The target is a cyanobacterial peptidase C15, a member of the family that removes pyroglutamate from the N-termini of peptides.

Target sequence: MTKRILLTSFDIWEAHHRSNASDDLIAAMSQPQRFAEWREKVTVLRKLPVDFQAAPQQVIAQIDAWQPEIIVCCGMAESRTKLTVESNGKHQSKILQTSIDVDRLVEDLTVTQVSDDAGDFVCNHLYYSVLQYIQTYRLSCQCLFIHVPVLHEVNLEPVLQDFLTILQLLQQI

The starting design is a 63-residue minibinder: MMDRILAMLDARGVRGSIVYRFDNGRVVKVRLFPSRPLSREQEDATREFMRERNIELEIYPAR

Structure prediction before any mutation:
């Protein structure tokens, strides 16, 4: 009953950054005592290039190679203070909704909310591209995009706990 | 082990995206997508590190 989950994070996208919050979150969750229950069914693709073509190409290559049942793509949202689960990706006038019930996922979480706007940069484009790939080829897998706020000493543990709870809930859908 | 792999790659100036596959709680396979072509020395060191630890390695062309 354990689903295959592909997790992805982005590399640094600005010269003044030391890291990307999405990758910092994945590093934090991968401590042996926290990750043990997930690691047999999780493939982790870290440090995706911040590039409109390369990022979707790499994620799609892992979809083809490993056939994950759930794809959780993570990116940094510098302007947000909460973990945000994106309901859709956009390209021009087209909108693709995730098939995952995002309202249910966040219902009992503490520092997580739904967002209807993944922005207009690489994160949104990756989300749209993967959702479009799934739709075009009628794949049975589901995709979610999560924006991660800048992490610091105060918010790391609550954000990490909500993130791990999301992964547990995704195993139940 | 992900931290050890990243530290080894950083020490040798290797940048890129990295896929980790786990089995039985261990990293068993790594796919490396370098941001720049690897030198012979970088490639040899990376392959030796993975071989010593029984990790299957695939290195993809740089983009």
């Amino acid at each position: 009953m354990t689903k295959r989950i592909l997790l992805t994070s982005f590399d640094i996208w600005e010269a003044h950054h030391r890291s990307n919050a999405s990758d910092d979150l994945i590093a934090a969750m991968s401590q042996p005592q926290r990750f043990a229950e997930w690691r047999e069914k999780v493939t982790v693709l870290r440090k995706l290039p911040v590039d409109f073509q390369a990022a979707p190409q790499q994620v799609i290559a892992q979809i083809d190679a490993w056939q994950p049942e759930i794809i959780v793509c993570c990116g940094m949202a510098e302007s947000r203070t909460k973990l945000t689960v994106e309901s859709n990706g956009k390209h021009q006038s087209k909108i693709l909704q995730t098939s995952i019930d995002v309202d249910r996922l966040v219902e009992d979480l503490t520092v997580t909310q739904v967002s209807d706007d993944a922005g207009d940069f690489v994160c949104n484009h990756l989300y749209y591209s993967v959702l479009q790939y799934i739709q075009t080829y009628r794949l049975s897998c589901q995709c979610l995009f999560i924006h991660v706020p800048v992490l610091h000493e105060v918010n790391l543990e609550p954000v990490l706990q909500d993130f791990l709870t999301i992964l547990q809930l995704l195993q139940q859908i | 082990m992900m931290d050890r792999i990243l530290a080894m790659l950083d020490a040798r100036g290797v940048r890129g995206s990295i896929v980790y596959r786990f089995d039985n709680g261990r990293v068993v396979k790594v796919r490396l997508f370098p941001s720049r072509p690897l030198s012979r020395e970088q490639e040899d060191a990376t392959r030796e590190f993975m071989r010593e630890r029984n990790i299957e390695l695939e290195i993809y062309p740089a983009r």

The site centres on the target strand from V42 to R46, together with the loops at either end and the helices that flank it. The binder lays its first strand alongside, with I18 and Y20 forming main-chain hydrogen bonds to target R46 and V44. All structures and outcomes here are computational predictions, untested by experiment. Each candidate is made from, and compared with, the best design so far, called the baseline.

## Candidate 1: V19T

With V19T, predicted affinity falls sharply. V19, on the binder's first strand, rests against target L45 and Q62, whereas the threonine variant cannot be placed reliably on the target. Threonine has nearly the shape of valine, so the likely problem is a hydroxyl where L45 favours a methyl group.

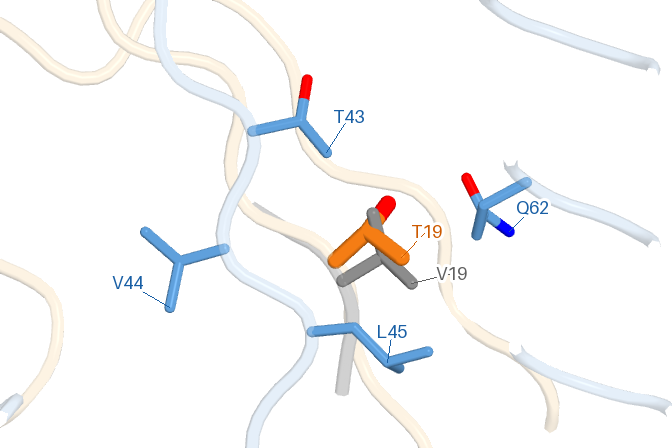
Binder V19T, with the old side chain in gray, the new one in orange, and target T43, V44, L45 and Q62 in blue. The close-ups each come from a single predicted structure, whose polar contacts are dashed; the text follows the consensus of the predictions, so the two can differ.

## Candidate 2: F22Y

F22Y, further along that strand, ranks worse. Either ring lies against target F35 and R39, and binder S17 even gains a hydrogen bond to the backbone of target K47. The contacts do not explain the loss, though partly burying the added hydroxyl could be costly.

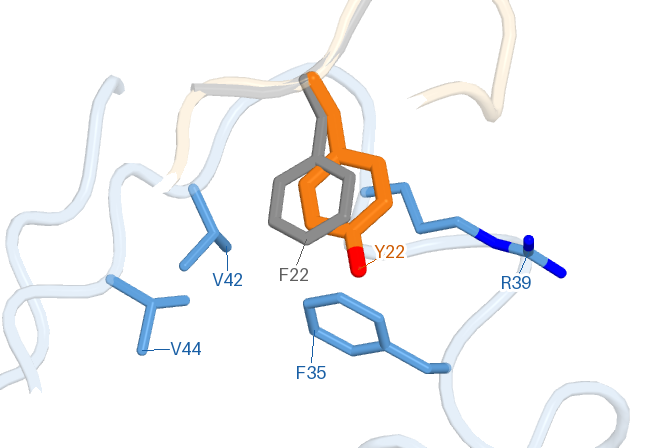
Binder F22Y with target F35, R39, V42 and V44.

## Candidate 3: L6M and N24G

Together, L6M and N24G raise predicted affinity, and both enter the baseline. In the binder's first helix, L6 meets only target K47, while the longer, more flexible methionine also reaches R46. In the loop, glycine gives up the faint contact of N24 with target E40.

Nearby, binder F22 gains a main-chain hydrogen bond with target V42 and contact with V44, and binder S17 bonds to the backbone of target K47. Longer strand pairing may underlie the gain, but neither replacement can be credited alone.

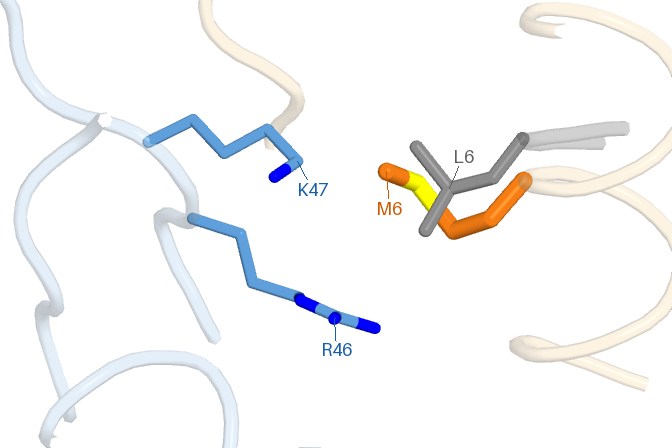
Binder L6M with target R46 and K47.

## Candidate 4: D3E

D3E, in the first helix, is predicted to be advantageous and is carried forward. Aspartate hydrogen-bonds to target Q31; glutamate instead lies against A27 and forms a salt bridge with R46. The extra methylene apparently brings the same negative charge within reach of the arginine.

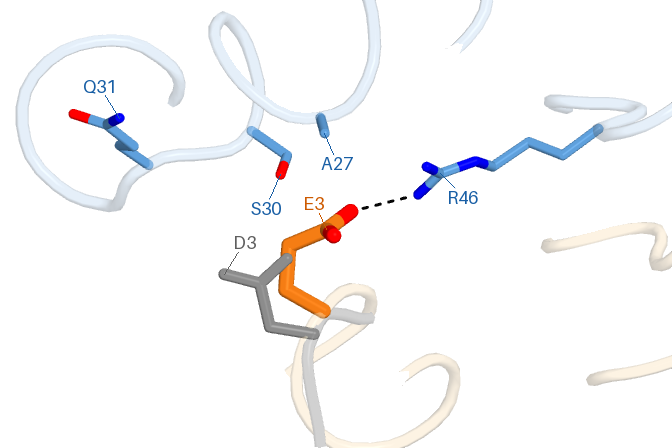
Binder D3E with target A27, S30, Q31 and R46.

## Candidate 5: M2S

M2S ranks far worse. Near the start of the binder's first helix, methionine leans on target R46, while serine only grazes S30 and R46. It is probably too short and polar to cover this surface.

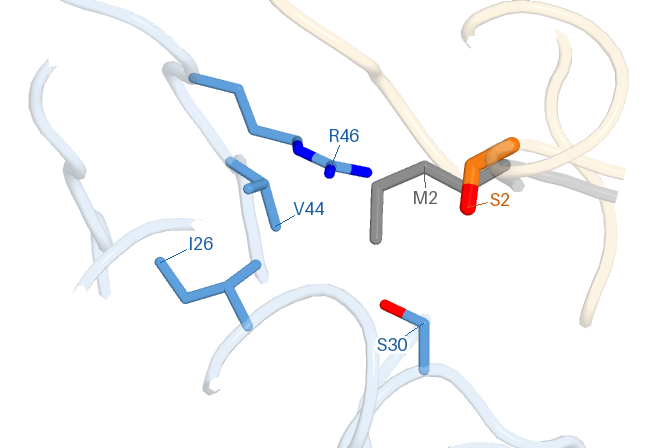
Binder M2S with target I26, S30, V44 and R46.

## Candidate 6: M2H

Predicted affinity also drops steeply with M2H. Histidine keeps methionine's contact with target R46, adds S30 and hydrogen-bonds to both, so the contacts alone do not account for the result. Taken with serine, it suggests that a flexible, nonpolar chain matters more here than added polar bonds.

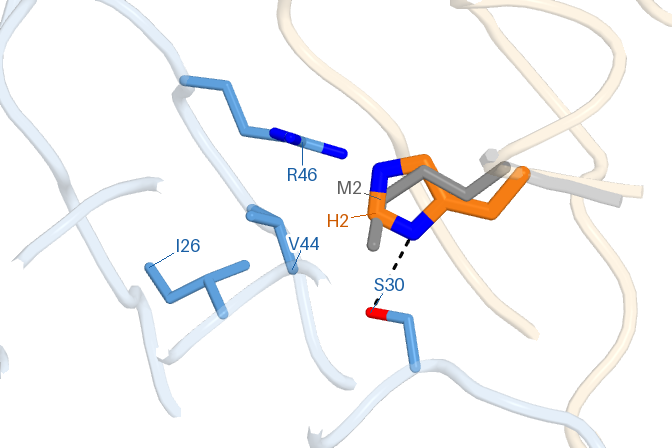
Binder M2H with target I26, S30, V44 and R46.

## Candidate 7: E3I

E3I is predicted to be severely damaging. The salt bridge to target R46 disappears, and isoleucine merely brushes A27 and S30. Losing the charge is a likely cause, perhaps compounded by a beta-branched side chain in a helix.

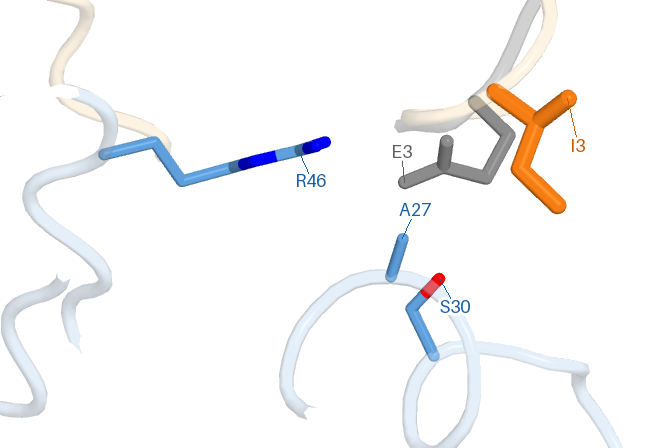
Binder E3I with target A27, S30 and R46.

## Candidate 8: R31E

R31E, a charge reversal on the binder's second strand, ranks better and becomes part of the baseline. Arginine skims target Q62 and A65, whereas glutamate makes a hydrogen bond with Q62. Binder R21 also gains hydrogen bonds to target T43 and Q62. Plausibly, exchanging a nearby positive charge for a negative one helps hold R21 in position.

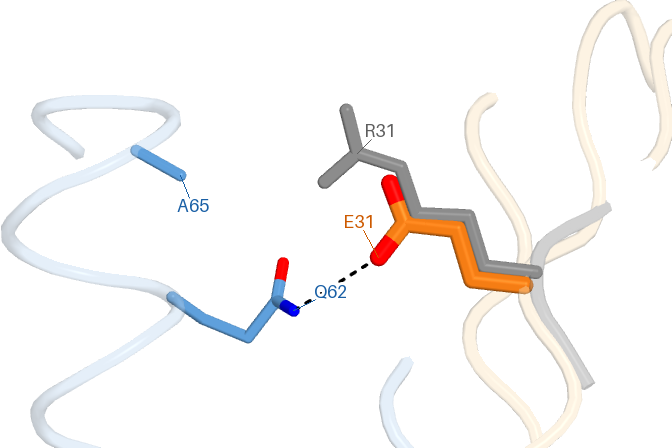
Binder R31E with target Q62 and A65.

## Candidate 9: M2Q and F22D

Combining M2Q with F22D lowers predicted affinity greatly. In the baseline, binder M2 covers target V44 and R46; glutamine makes only glancing contact with these and S30. Binder F22 now sits among target W38, V42 and V44 and pairs with the V42 backbone. Aspartate trades all of that for contact and a salt bridge with target R39. Lost nonpolar packing is a reasonable explanation, although the share of each replacement is unknown.

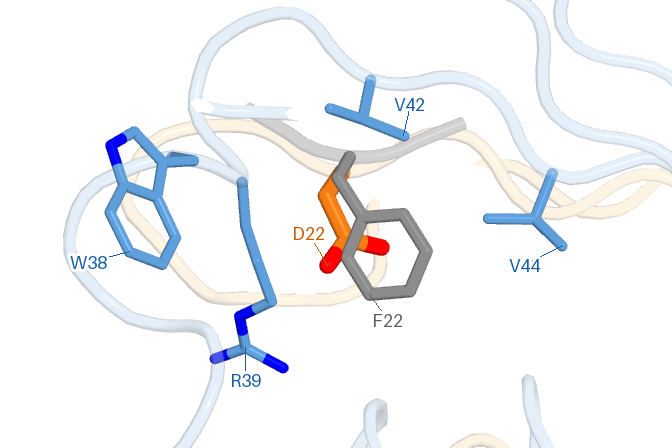
Binder F22D with target W38, R39, V42 and V44.

## Candidate 10: R63A

R63A is predicted to be tolerated, ranking about level with the baseline, which keeps its arginine. Neither side chain at the binder's C-terminus makes lasting contact with the target, which presumably explains the indifference.

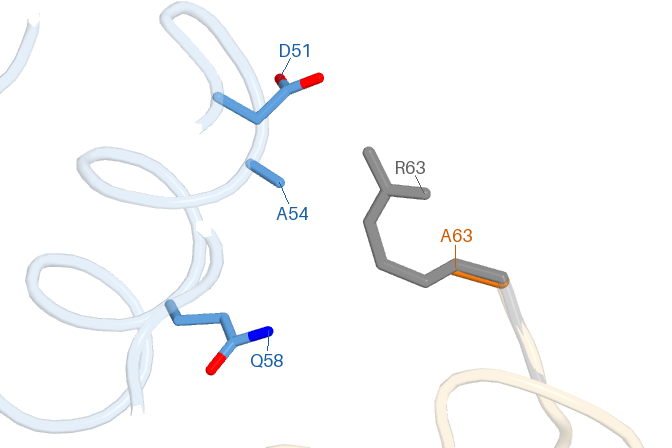
Binder R63A with target D51, A54 and Q58.

## Candidate 11: E3A and R21H

The pair E3A and R21H ranks worse. Alanine loses the helix glutamate's hold on target A27 and R46. On the first strand, histidine preserves the contact and hydrogen bond with target T43, but lacks arginine's bond to Q62 and its contact with W66. Either shortening could be responsible.

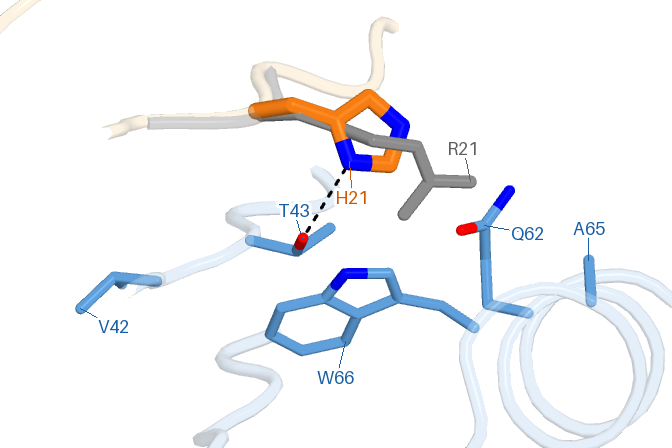
Binder R21H with target V42, T43, Q62, A65 and W66.

## Candidate 12: E3D and R21T

Predicted affinity falls when E3D accompanies R21T. Aspartate returns to target Q31, leaving A27 and the R46 salt bridge. Threonine only skirts target V42 and T43, without arginine's hydrogen bonds or W66 contact. Binder E31 also loses its bond to target Q62, consistent with R21 and E31 supporting one another, though the two replacements are not separated here.

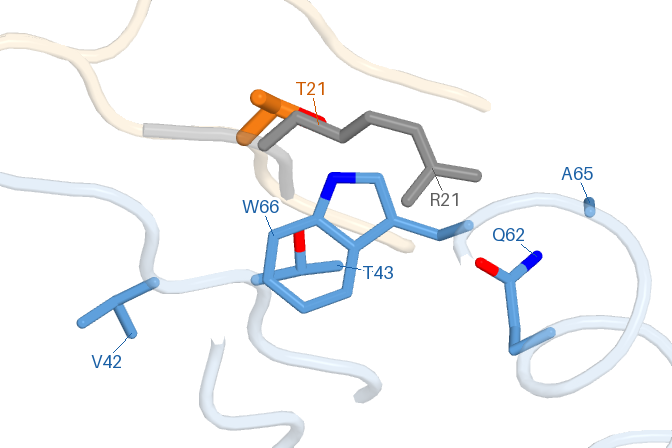
Binder R21T with target V42, T43, Q62, A65 and W66.

## Candidate 13: E3F

E3F is predicted to be damaging. The ring makes marginal contact with target Q31 and replaces neither the A27 contact nor the R46 salt bridge. As with isoleucine, hydrophobic bulk seems a poor substitute for a well-placed carboxylate.

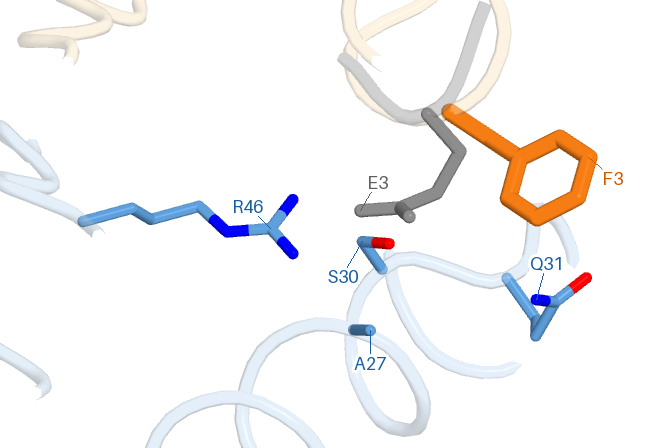
Binder E3F with target A27, S30, Q31 and R46.

## Candidate 14: E31F

With E31F, the design ranks worse. Phenylalanine cannot keep the hydrogen bond to target Q62 and finds no stable partner of its own. This second-strand position appears to favour a hydrogen-bond acceptor, which neither the phenylalanine nor the arginine side chain supplies.

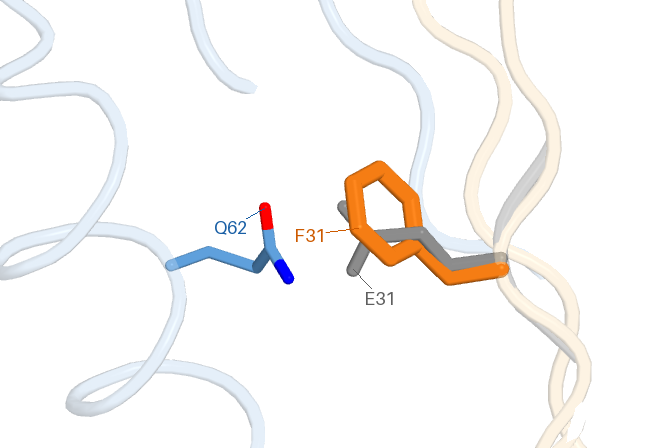
Binder E31F with target Q62.

## Candidate 15: R21I

R21I lowers predicted affinity. Isoleucine retains only a trace of contact with target T43, losing the hydrogen bonds to T43 and Q62 and the contact with W66. This single replacement shows that arginine contributes in its own right, probably through both its reach and its polar tip.

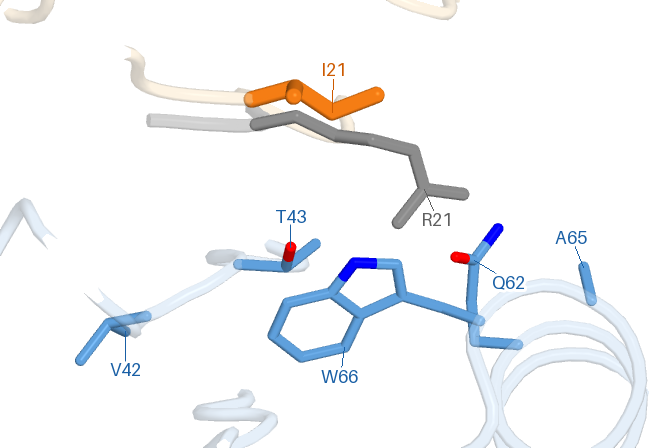
Binder R21I with target V42, T43, Q62, A65 and W66.

## Candidate 16: S17F

S17F, on the first strand, ranks far worse. Serine hydrogen-bonds to target Q58 and the backbone of K47. Phenylalanine lies against target L45 and Q58 but makes neither bond, and its bulk may also crowd this end of the paired strands.

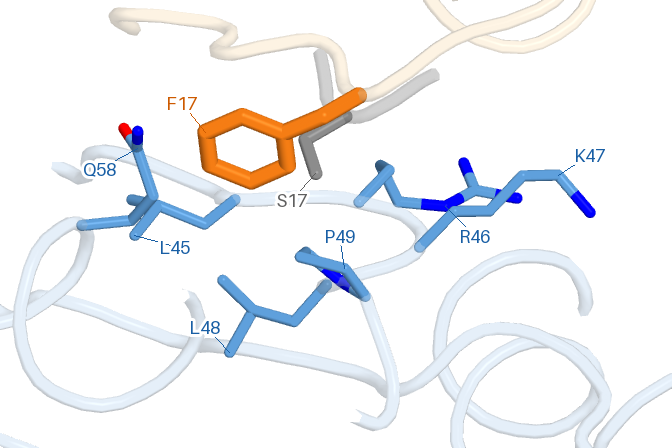
Binder S17F with target L45, R46, K47, L48, P49 and Q58.

## What the target favours

The best design is candidate 8, which carries D3E, L6M, N24G and R31E. It ranks far better than the start, and its interface is predicted with confidence.

Final sequence: MMERIMAMLDARGVRGSIVYRFDGGRVVKVELFPSRPLSREQEDATREFMRERNIELEIYPAR

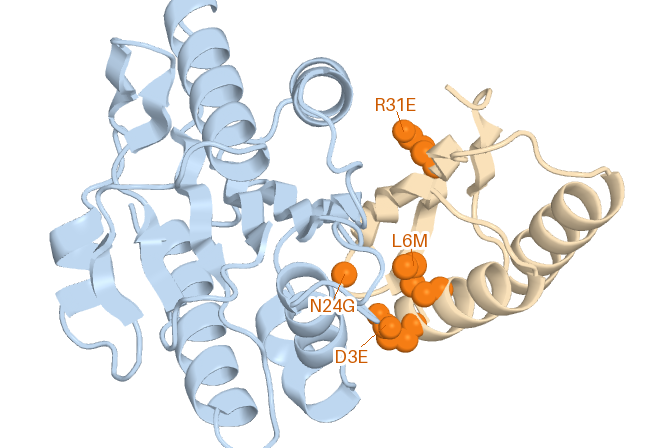
The final complex, with the target in pale blue, the binder in pale orange and the side chains that differ from the start as orange spheres.

The predictions favour a binder that extends the target's sheet, pairing the backbones of I18, Y20 and F22 with target R46, V44 and V42. Along that strand, they prefer a small hydrogen-bonding serine at 17, a nonpolar valine at 19 against target L45, and phenylalanine at 22 beside target W38. A long arginine at 21 spans target T43, Q62 and W66, with binder E31 also engaging Q62. On the helix side, the preferred binder surrounds target R46 with methionine at 2, glutamate at 3 and methionine at 6, the last tested only alongside N24G.

The replacements predicted to do harm are polar residues at binder positions 2 and 19, a shorter or uncharged side chain at 3, a shorter one at 21, an aromatic ring at 17 or 31, and added polarity at 22. A new hydrogen bond or salt bridge is not expected to help if it comes at the expense of the nonpolar contacts around the target strand.